Mutating a nanobody against 14-3-3 protein epsilon

The target is 14-3-3 protein epsilon: QLCCLVFFRKGDYNRYLAEFATDEERKNAAEASLKAYKEASDLAETDLKPTHPIRLGLALNFSVFYYEILNSPDRACRLAKQAFDDAIAELDTLNEDSYKDSTLIMQLLRDNLTLWTSDMHGEPGDQGQEQVEDLETEQS

The starting nanobody, numbered sequentially along its chain, is: QLQLVESGGGLVQAGGSMRLSCAASGTAEILSIGWHRQAPGKQRELVAKIVGGTPYYDDSVKGRFTISRDNTKNTVYLQMNSLKVEDTAVYYCAAISYSGEIERYWGQGTQVTVSS

A model of the two together, with the target as the first chain:
Amino acid sequence: QLCCLVFFRKGDYNRYLAEFATDEERKNAAEASLKAYKEASDLAETDLKPTHPIRLGLALNFSVFYYEILNSPDRACRLAKQAFDDAIAELDTLNEDSYKDSTLIMQLLRDNLTLWTSDMHGEPGDQGQEQVEDLETEQS
Amino acid sequence: QLQLVESGGGLVQAGGSMRLSCAASGTAEILSIGWHRQAPGKQRELVAKIVGGTPYYDDSVKGRFTISRDNTKNTVYLQMNSLKVEDTAVYYCAAISYSGEIERYWGQGTQVTVSS
């Protein structure tokens, strides 16, 4: 729904602010981002199926926020894994038209989980050039 | 790639029991595997599945059906007890696999007919 997208975009905006801020500015932007993502998540859980691209994209970006801004890899992984598993549980009922959009974002969630799990287990930073993946805020 | 072969369907009287099997073969990692059914004139609907070792059931079958998986045989089972005429449908094995991309597979289906 439109309301979920508004808070989703507000979360993204404030996450971008936090990325380039320090001290009190960073703290304020991170708090605003967290609040917005939580509001978006509550709406998505009420209004959207686990396979909906908006709900999946929100989970992706919110998990990146936990990992990169709050330095909380445990919460980032739990959120991404829960969103991935919830989507897998309902993916087989999804029509063919929606399947490709949803699985693309699920792949991004899986990529981040793989990357983050190797970091948490003490493996060196990846040998490839993989970066944490997120979605642009202007999905319509 | 993944292939799914169902077996075990047939005719059974109401109140009876039946066990369906789905053998999965191929090299892809299985993320989800389970059963859907389609009654005449109805949409295909979830019956039960296993996702990451956790079973999920549609409310209409909870307490009557049990899904289980034998990883050594790469086979999933649906034990159906206390069958009702409303359970009459074609039952499809379905899986979601990962081999670089997430892909969905369906079996050919097996008919289950519950007579009164």

All structures here are computed rather than measured, as is every judgment that a mutation strengthens, weakens or preserves binding.

What does the charge reversal E101K do in the nanobody's CDR3 loop? It is predicted to improve binding. Glu101 only grazes the target's Gln107, whereas Lys101 rests against it, perhaps because the longer side chain reaches farther. This mutant becomes the template, the best design so far, on which further mutations are made.

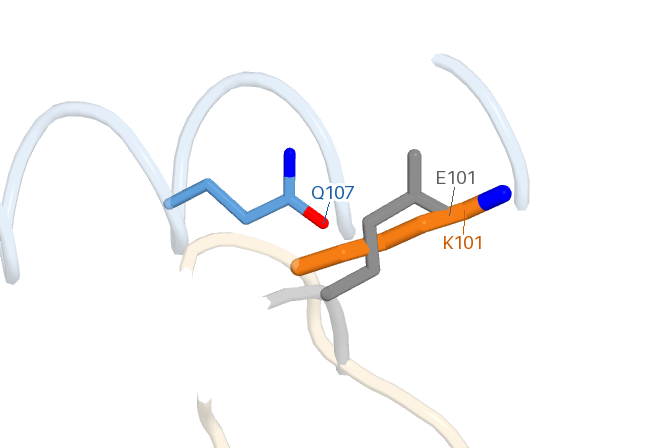
E101K beside the target's Gln107, with the old side chain in gray, the new one in orange and the target in blue. Each close-up shows one of several predicted models, with close polar atoms joined by dashes; a bond that most other predictions lack is treated as absent in the text.

What happens when V51M in CDR2 is paired with Y98R in CDR3? Predicted binding is much weaker, and the template stays. Its Val51 lies against the target's Ile88 and Ala89, while its Tyr98 leans on the target's Arg110 and hydrogen-bonds to Asp111. The mutant cannot be placed reliably on the target. Methionine may crowd its site, or arginine may repel Arg110, but the pair does not separate these effects.

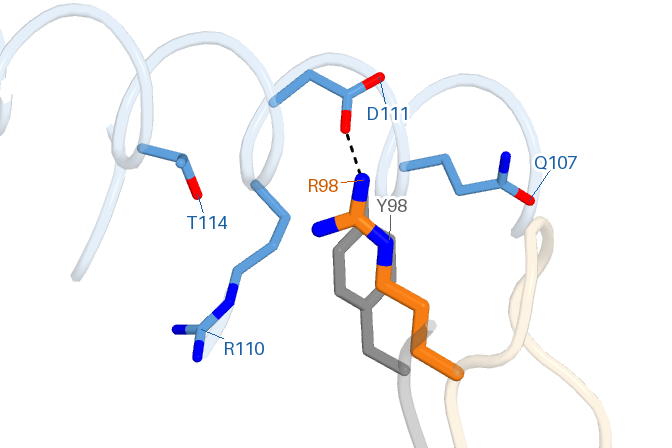
Y98R with the target's Gln107, Arg110, Asp111 and Thr114.

How does a negative charge at that CDR3 position, Y98E, compare? It is expected to reduce affinity and is not kept. Glu98 forms a salt bridge with the target's Arg110, but the ring's packing and the bond to Asp111 disappear. The nanobody's Ile102 also stops packing against the target's Gln107, and the nanobody's Arg104 trades a salt bridge with the target's Asp92 for a hydrogen bond to the backbone of Leu94. The new charge pair apparently cannot repay these losses.

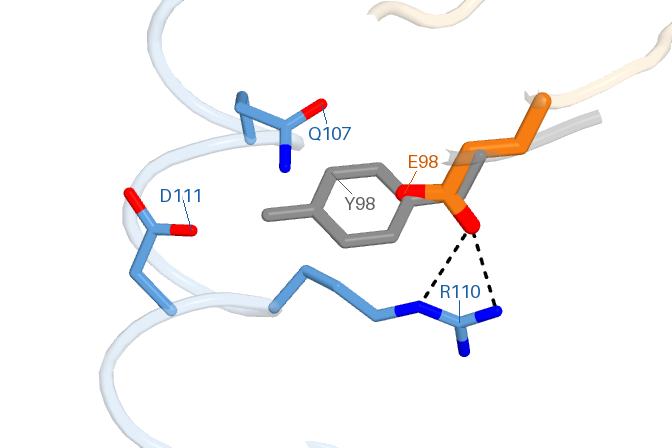
Y98E with the target's Gln107, Arg110 and Asp111.

What if Y98F removes only the tyrosine's hydroxyl? Predicted binding is about the same, so Tyr98 stays. Phenylalanine gives up the hydrogen bond to the target's Asp111 but still lies against Arg110, which suggests that the ring matters more than the hydroxyl.

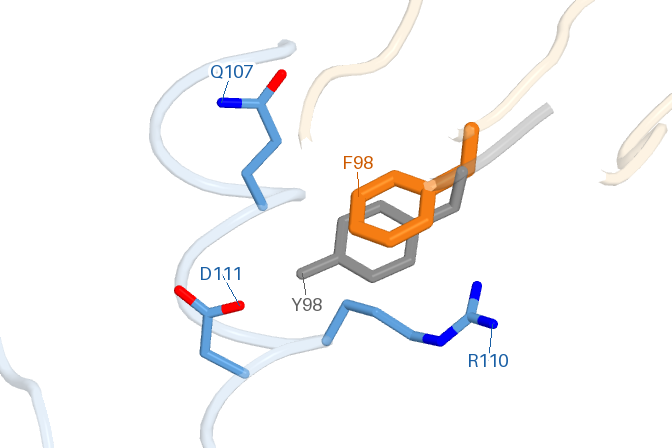
Y98F with the target's Gln107, Arg110 and Asp111.

What comes of R104L, which puts a hydrophobic residue in place of a charged one in CDR3? Expected affinity hardly changes, and the template is retained. The salt bridge to the target's Asp92 goes, but Leu104 packs against that residue and makes a backbone hydrogen bond to the target's Tyr99. The nanobody's framework residue His36 gains a hydrogen bond to Asp92, while its Val51 loses touch with the target's Ile88. Gains and losses seem to cancel.

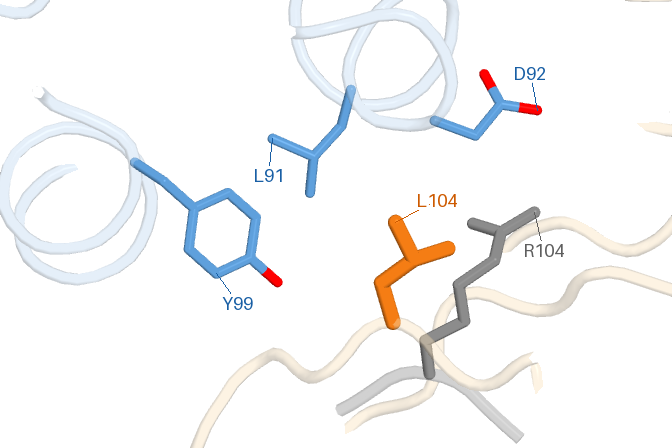
R104L with the target's Leu91, Asp92 and Tyr99.

How does CDR3 respond to I102N, a polar replacement of similar size? The mutation is predicted to impair binding severely and is discarded. Ile102 nestles against the target's Phe84, Met106 and Gln107, with a backbone hydrogen bond to Gln107, whereas the mutant yields no dependable complex. Asparagine probably suits this largely oily patch poorly, since burying an amide without polar partners is costly.

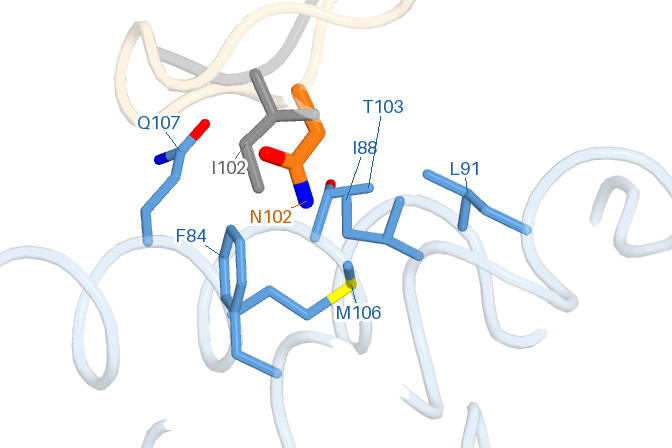
I102N overlaid on the template's pose, among target residues including Phe84, Met106 and Gln107.

What does reversing a CDR3 charge with R104D do? Predicted binding is far weaker, so Arg104 remains. The arginine pairs with the target's Asp92, and the mutant has no trustworthy bound arrangement. Because uncharged leucine is tolerated here, repulsion between the two aspartates is a likelier cause than the missing salt bridge alone.

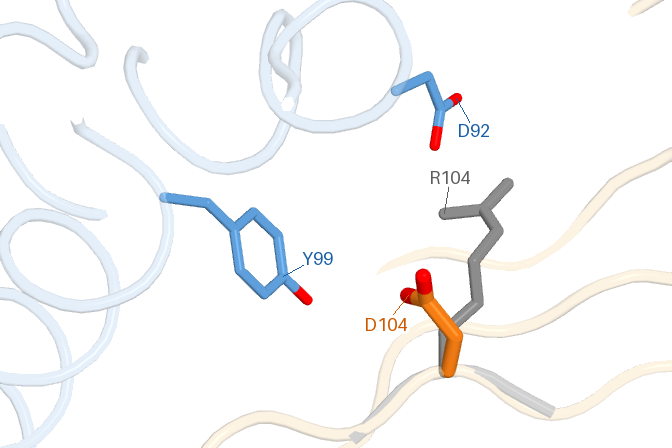
R104D overlaid on the template's pose, with the target's Asp92 and Tyr99.

And R104K, which keeps the positive charge? It leaves predicted binding essentially unchanged and is not adopted. Lys104 merely brushes the target's Asp92 and Tyr99, another sign that this template can do without the arginine's salt bridge.

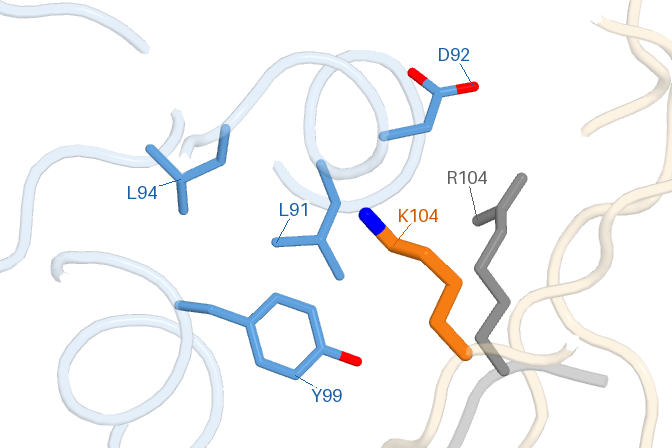
R104K with the target's Leu91, Asp92, Leu94 and Tyr99.

What if R104L is combined with G52F in CDR2? Together they are expected to enhance affinity, and both enter the template. Gly52 has no stable contact, but Phe52 spreads over Phe84, Asp85 and Ile88 on a target helix. Leu104 replaces the salt bridge with packing against the target's Asp92 and Tyr99 and a backbone hydrogen bond to Tyr99. Asp92 also gains a hydrogen bond from the nanobody's His36 and packing from its Lys49. Meanwhile, the nanobody's Val51 leaves Ile88, and its Tyr98 loses the bond to the target's Asp111. Since R104L alone is neutral, the gain probably comes from the new ring covering hydrophobic surface, at least when Leu104 is present.

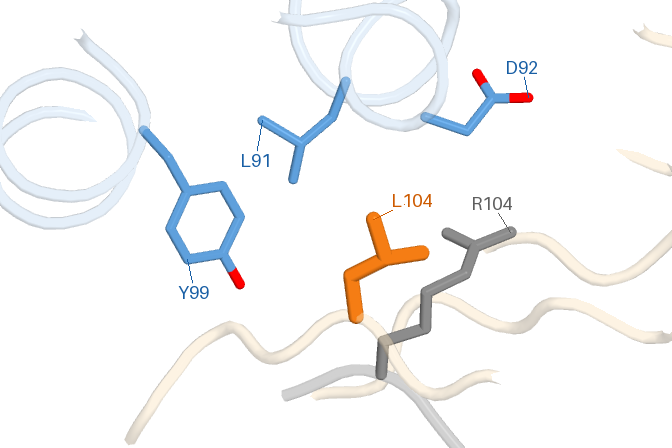
R104L in the double mutant, with the target's Leu91, Asp92 and Tyr99.

What happens if L104R restores the arginine while Phe52 stays? Predicted binding drops sharply, and the template keeps Leu104. The leucine's contacts with the target's Asp92 and Tyr99 give way to a complex too uncertain to interpret. Arginine and leucine are interchangeable alongside Gly52, so the preference seems to depend on position 52. Perhaps Phe52 seats the nanobody in a way that leaves less room for arginine, though the contacts do not establish this.

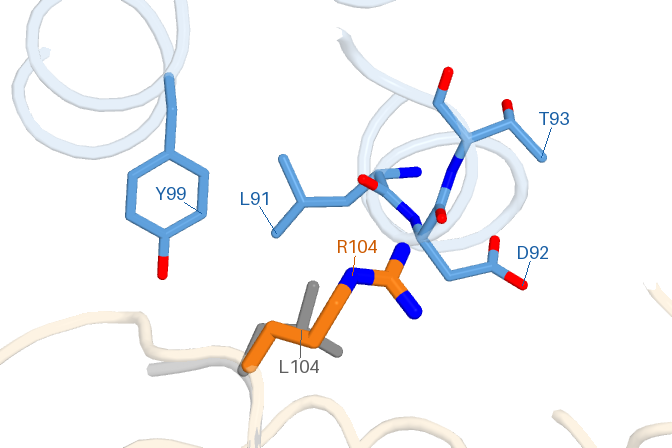
L104R overlaid on the template's pose, with the target's Leu91, Asp92, Thr93 and Tyr99.

How does an aromatic ring in CDR1, introduced by L31Y, fare? Predicted binding is stronger, and this mutant becomes the template. Like leucine, Tyr31 sits against the target's Phe84 and Ile88, but it also hydrogen-bonds to Arg110. Tyrosine likely suits this spot because it can cover the hydrophobic patch while reaching a polar partner at its edge.

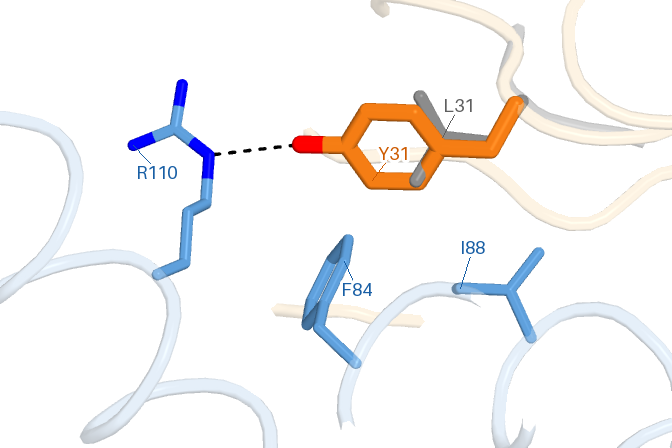
L31Y with the target's Phe84, Ile88 and Arg110.

What about F52V in CDR2 together with Y98R in CDR3? The pair is expected to reduce affinity greatly and is set aside. In the template, Phe52 covers the target's Phe84, Asp85 and Ile88, and Tyr98 meets the target's Gln107 and Arg110. The mutant finds no convincing placement. Valine may be too small to replace the ring, and Y98R is suspect because both mutants carrying it fare badly, but neither mutation is tested alone.

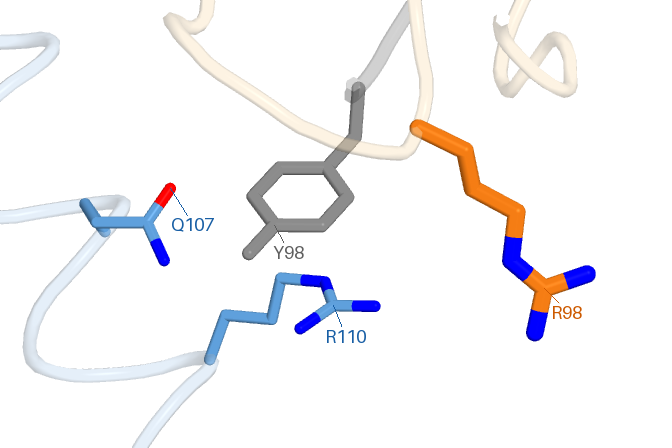
Y98R overlaid on the template's pose, with the target's Gln107 and Arg110.

What does K49N, a shorter and neutral side chain in CDR2, do? It is predicted to impair binding heavily, so Lys49 stays. The lysine makes both a salt bridge to the target's Asp92 and a hydrogen bond to the backbone of Ala89. The mutant's contacts cannot be assigned with confidence, but asparagine has no charge and probably lacks the reach for this double role.

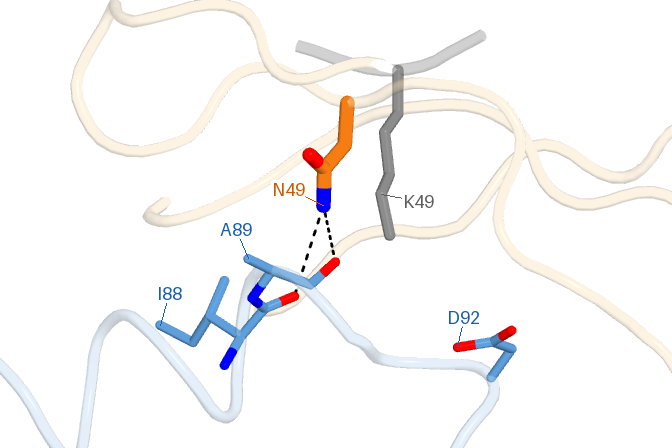
K49N with the target's Ile88, Ala89 and Asp92.

And if K49G removes that side chain altogether? Predicted binding is again much weaker, leaving the template as it is. Glycine has nothing to extend toward the target's Ala89 and Asp92, and no reliable complex emerges. The two replacements together suggest that losing the lysine is itself the problem.

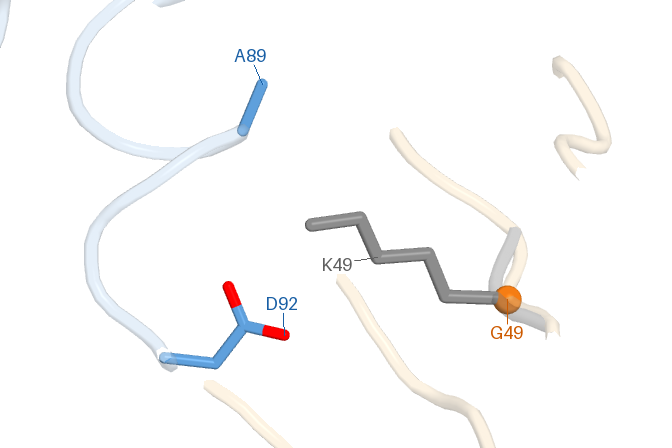
K49G overlaid on the template's pose, with the target's Ala89 and Asp92.

What follows from changing two CDR1 neighbors with Y31L and S32G? Expected affinity falls steeply, and neither is kept. Tyr31 contacts the target's Phe84, Ile88 and Arg110, while Ser32 only skims Ile88. The mutant's position on the target is uncertain. An earlier template with Leu31 does form a defined complex and differs from this mutant only at position 32, which implicates the glycine, possibly through added loop flexibility.

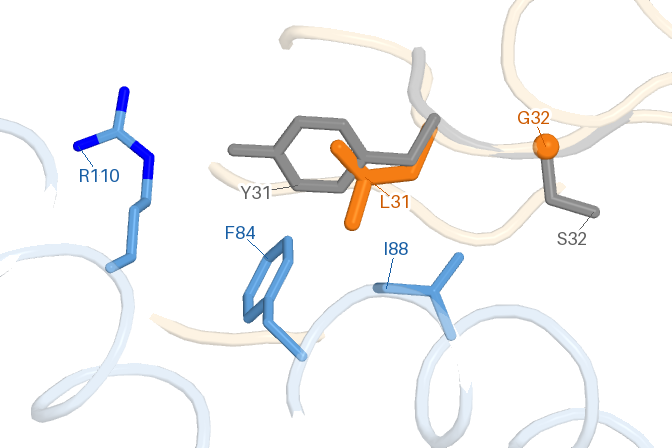
Y31L and S32G overlaid on the template's pose, with the target's Phe84, Ile88 and Arg110.

What is the effect of I33M, which swaps a branched CDR1 side chain for an unbranched one? It is predicted to improve binding and joins the template. Neither Ile33 nor Met33 touches the target consistently, so the contacts do not explain the gain. An indirect effect on loop shape is possible.

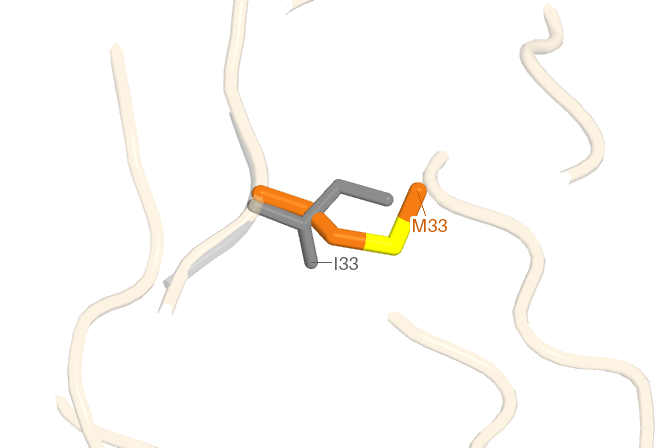
I33M in the nanobody, with no target residue close enough to be drawn.

The best design overall carries L31Y, I33M, G52F, E101K and R104L. Its interface is modelled with confidence, and its predicted binding is far stronger than that of the starting nanobody. Its sequence is: QLQLVESGGGLVQAGGSMRLSCAASGTAEIYSMGWHRQAPGKQRELVAKIVFGTPYYDDSVKGRFTISRDNTKNTVYLQMNSLKVEDTAVYYCAAISYSGKIELYWGQGTQVTVSS

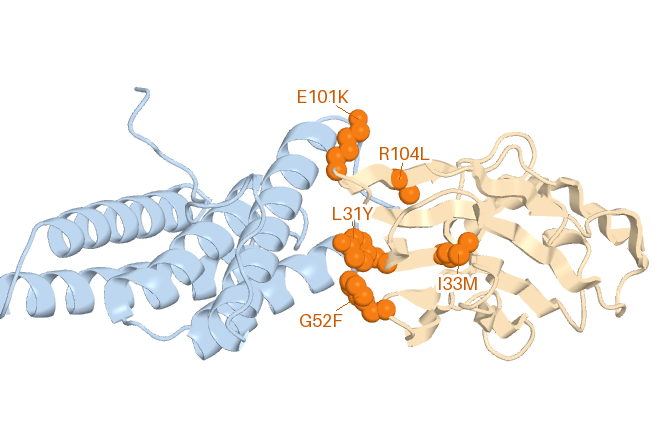
The whole final complex, with the target in pale blue, the nanobody in pale orange and the side chains that differ from the start as orange spheres.

The predictions favor a binder that covers the target's hydrophobic surface around Phe84, Ile88, Leu91 and Met106. The nanobody does so with aromatic rings at positions 31 and 52 and aliphatic side chains at 96 and 102. Beside that surface, the target's Arg110 takes a salt bridge from the nanobody's Glu29, a hydrogen bond from its Tyr31 and packing from a ring at 98, whose hydroxyl appears optional. The target's loop residue Asp92 is met by the nanobody's Lys49, His36 and Leu104, with the leucine also reaching the target's Tyr99. Lys101 and Met33 in the nanobody are favored too, although neither is a steady contact in the final complex.

The same predictions argue against a polar asparagine at nanobody position 102, a charged residue at 98, a short neutral replacement for Lys49 and probably glycine at 32. At 104 they disfavor aspartate, and also arginine once Phe52 is present, so a swap that looks neutral on one template needs checking again on the next.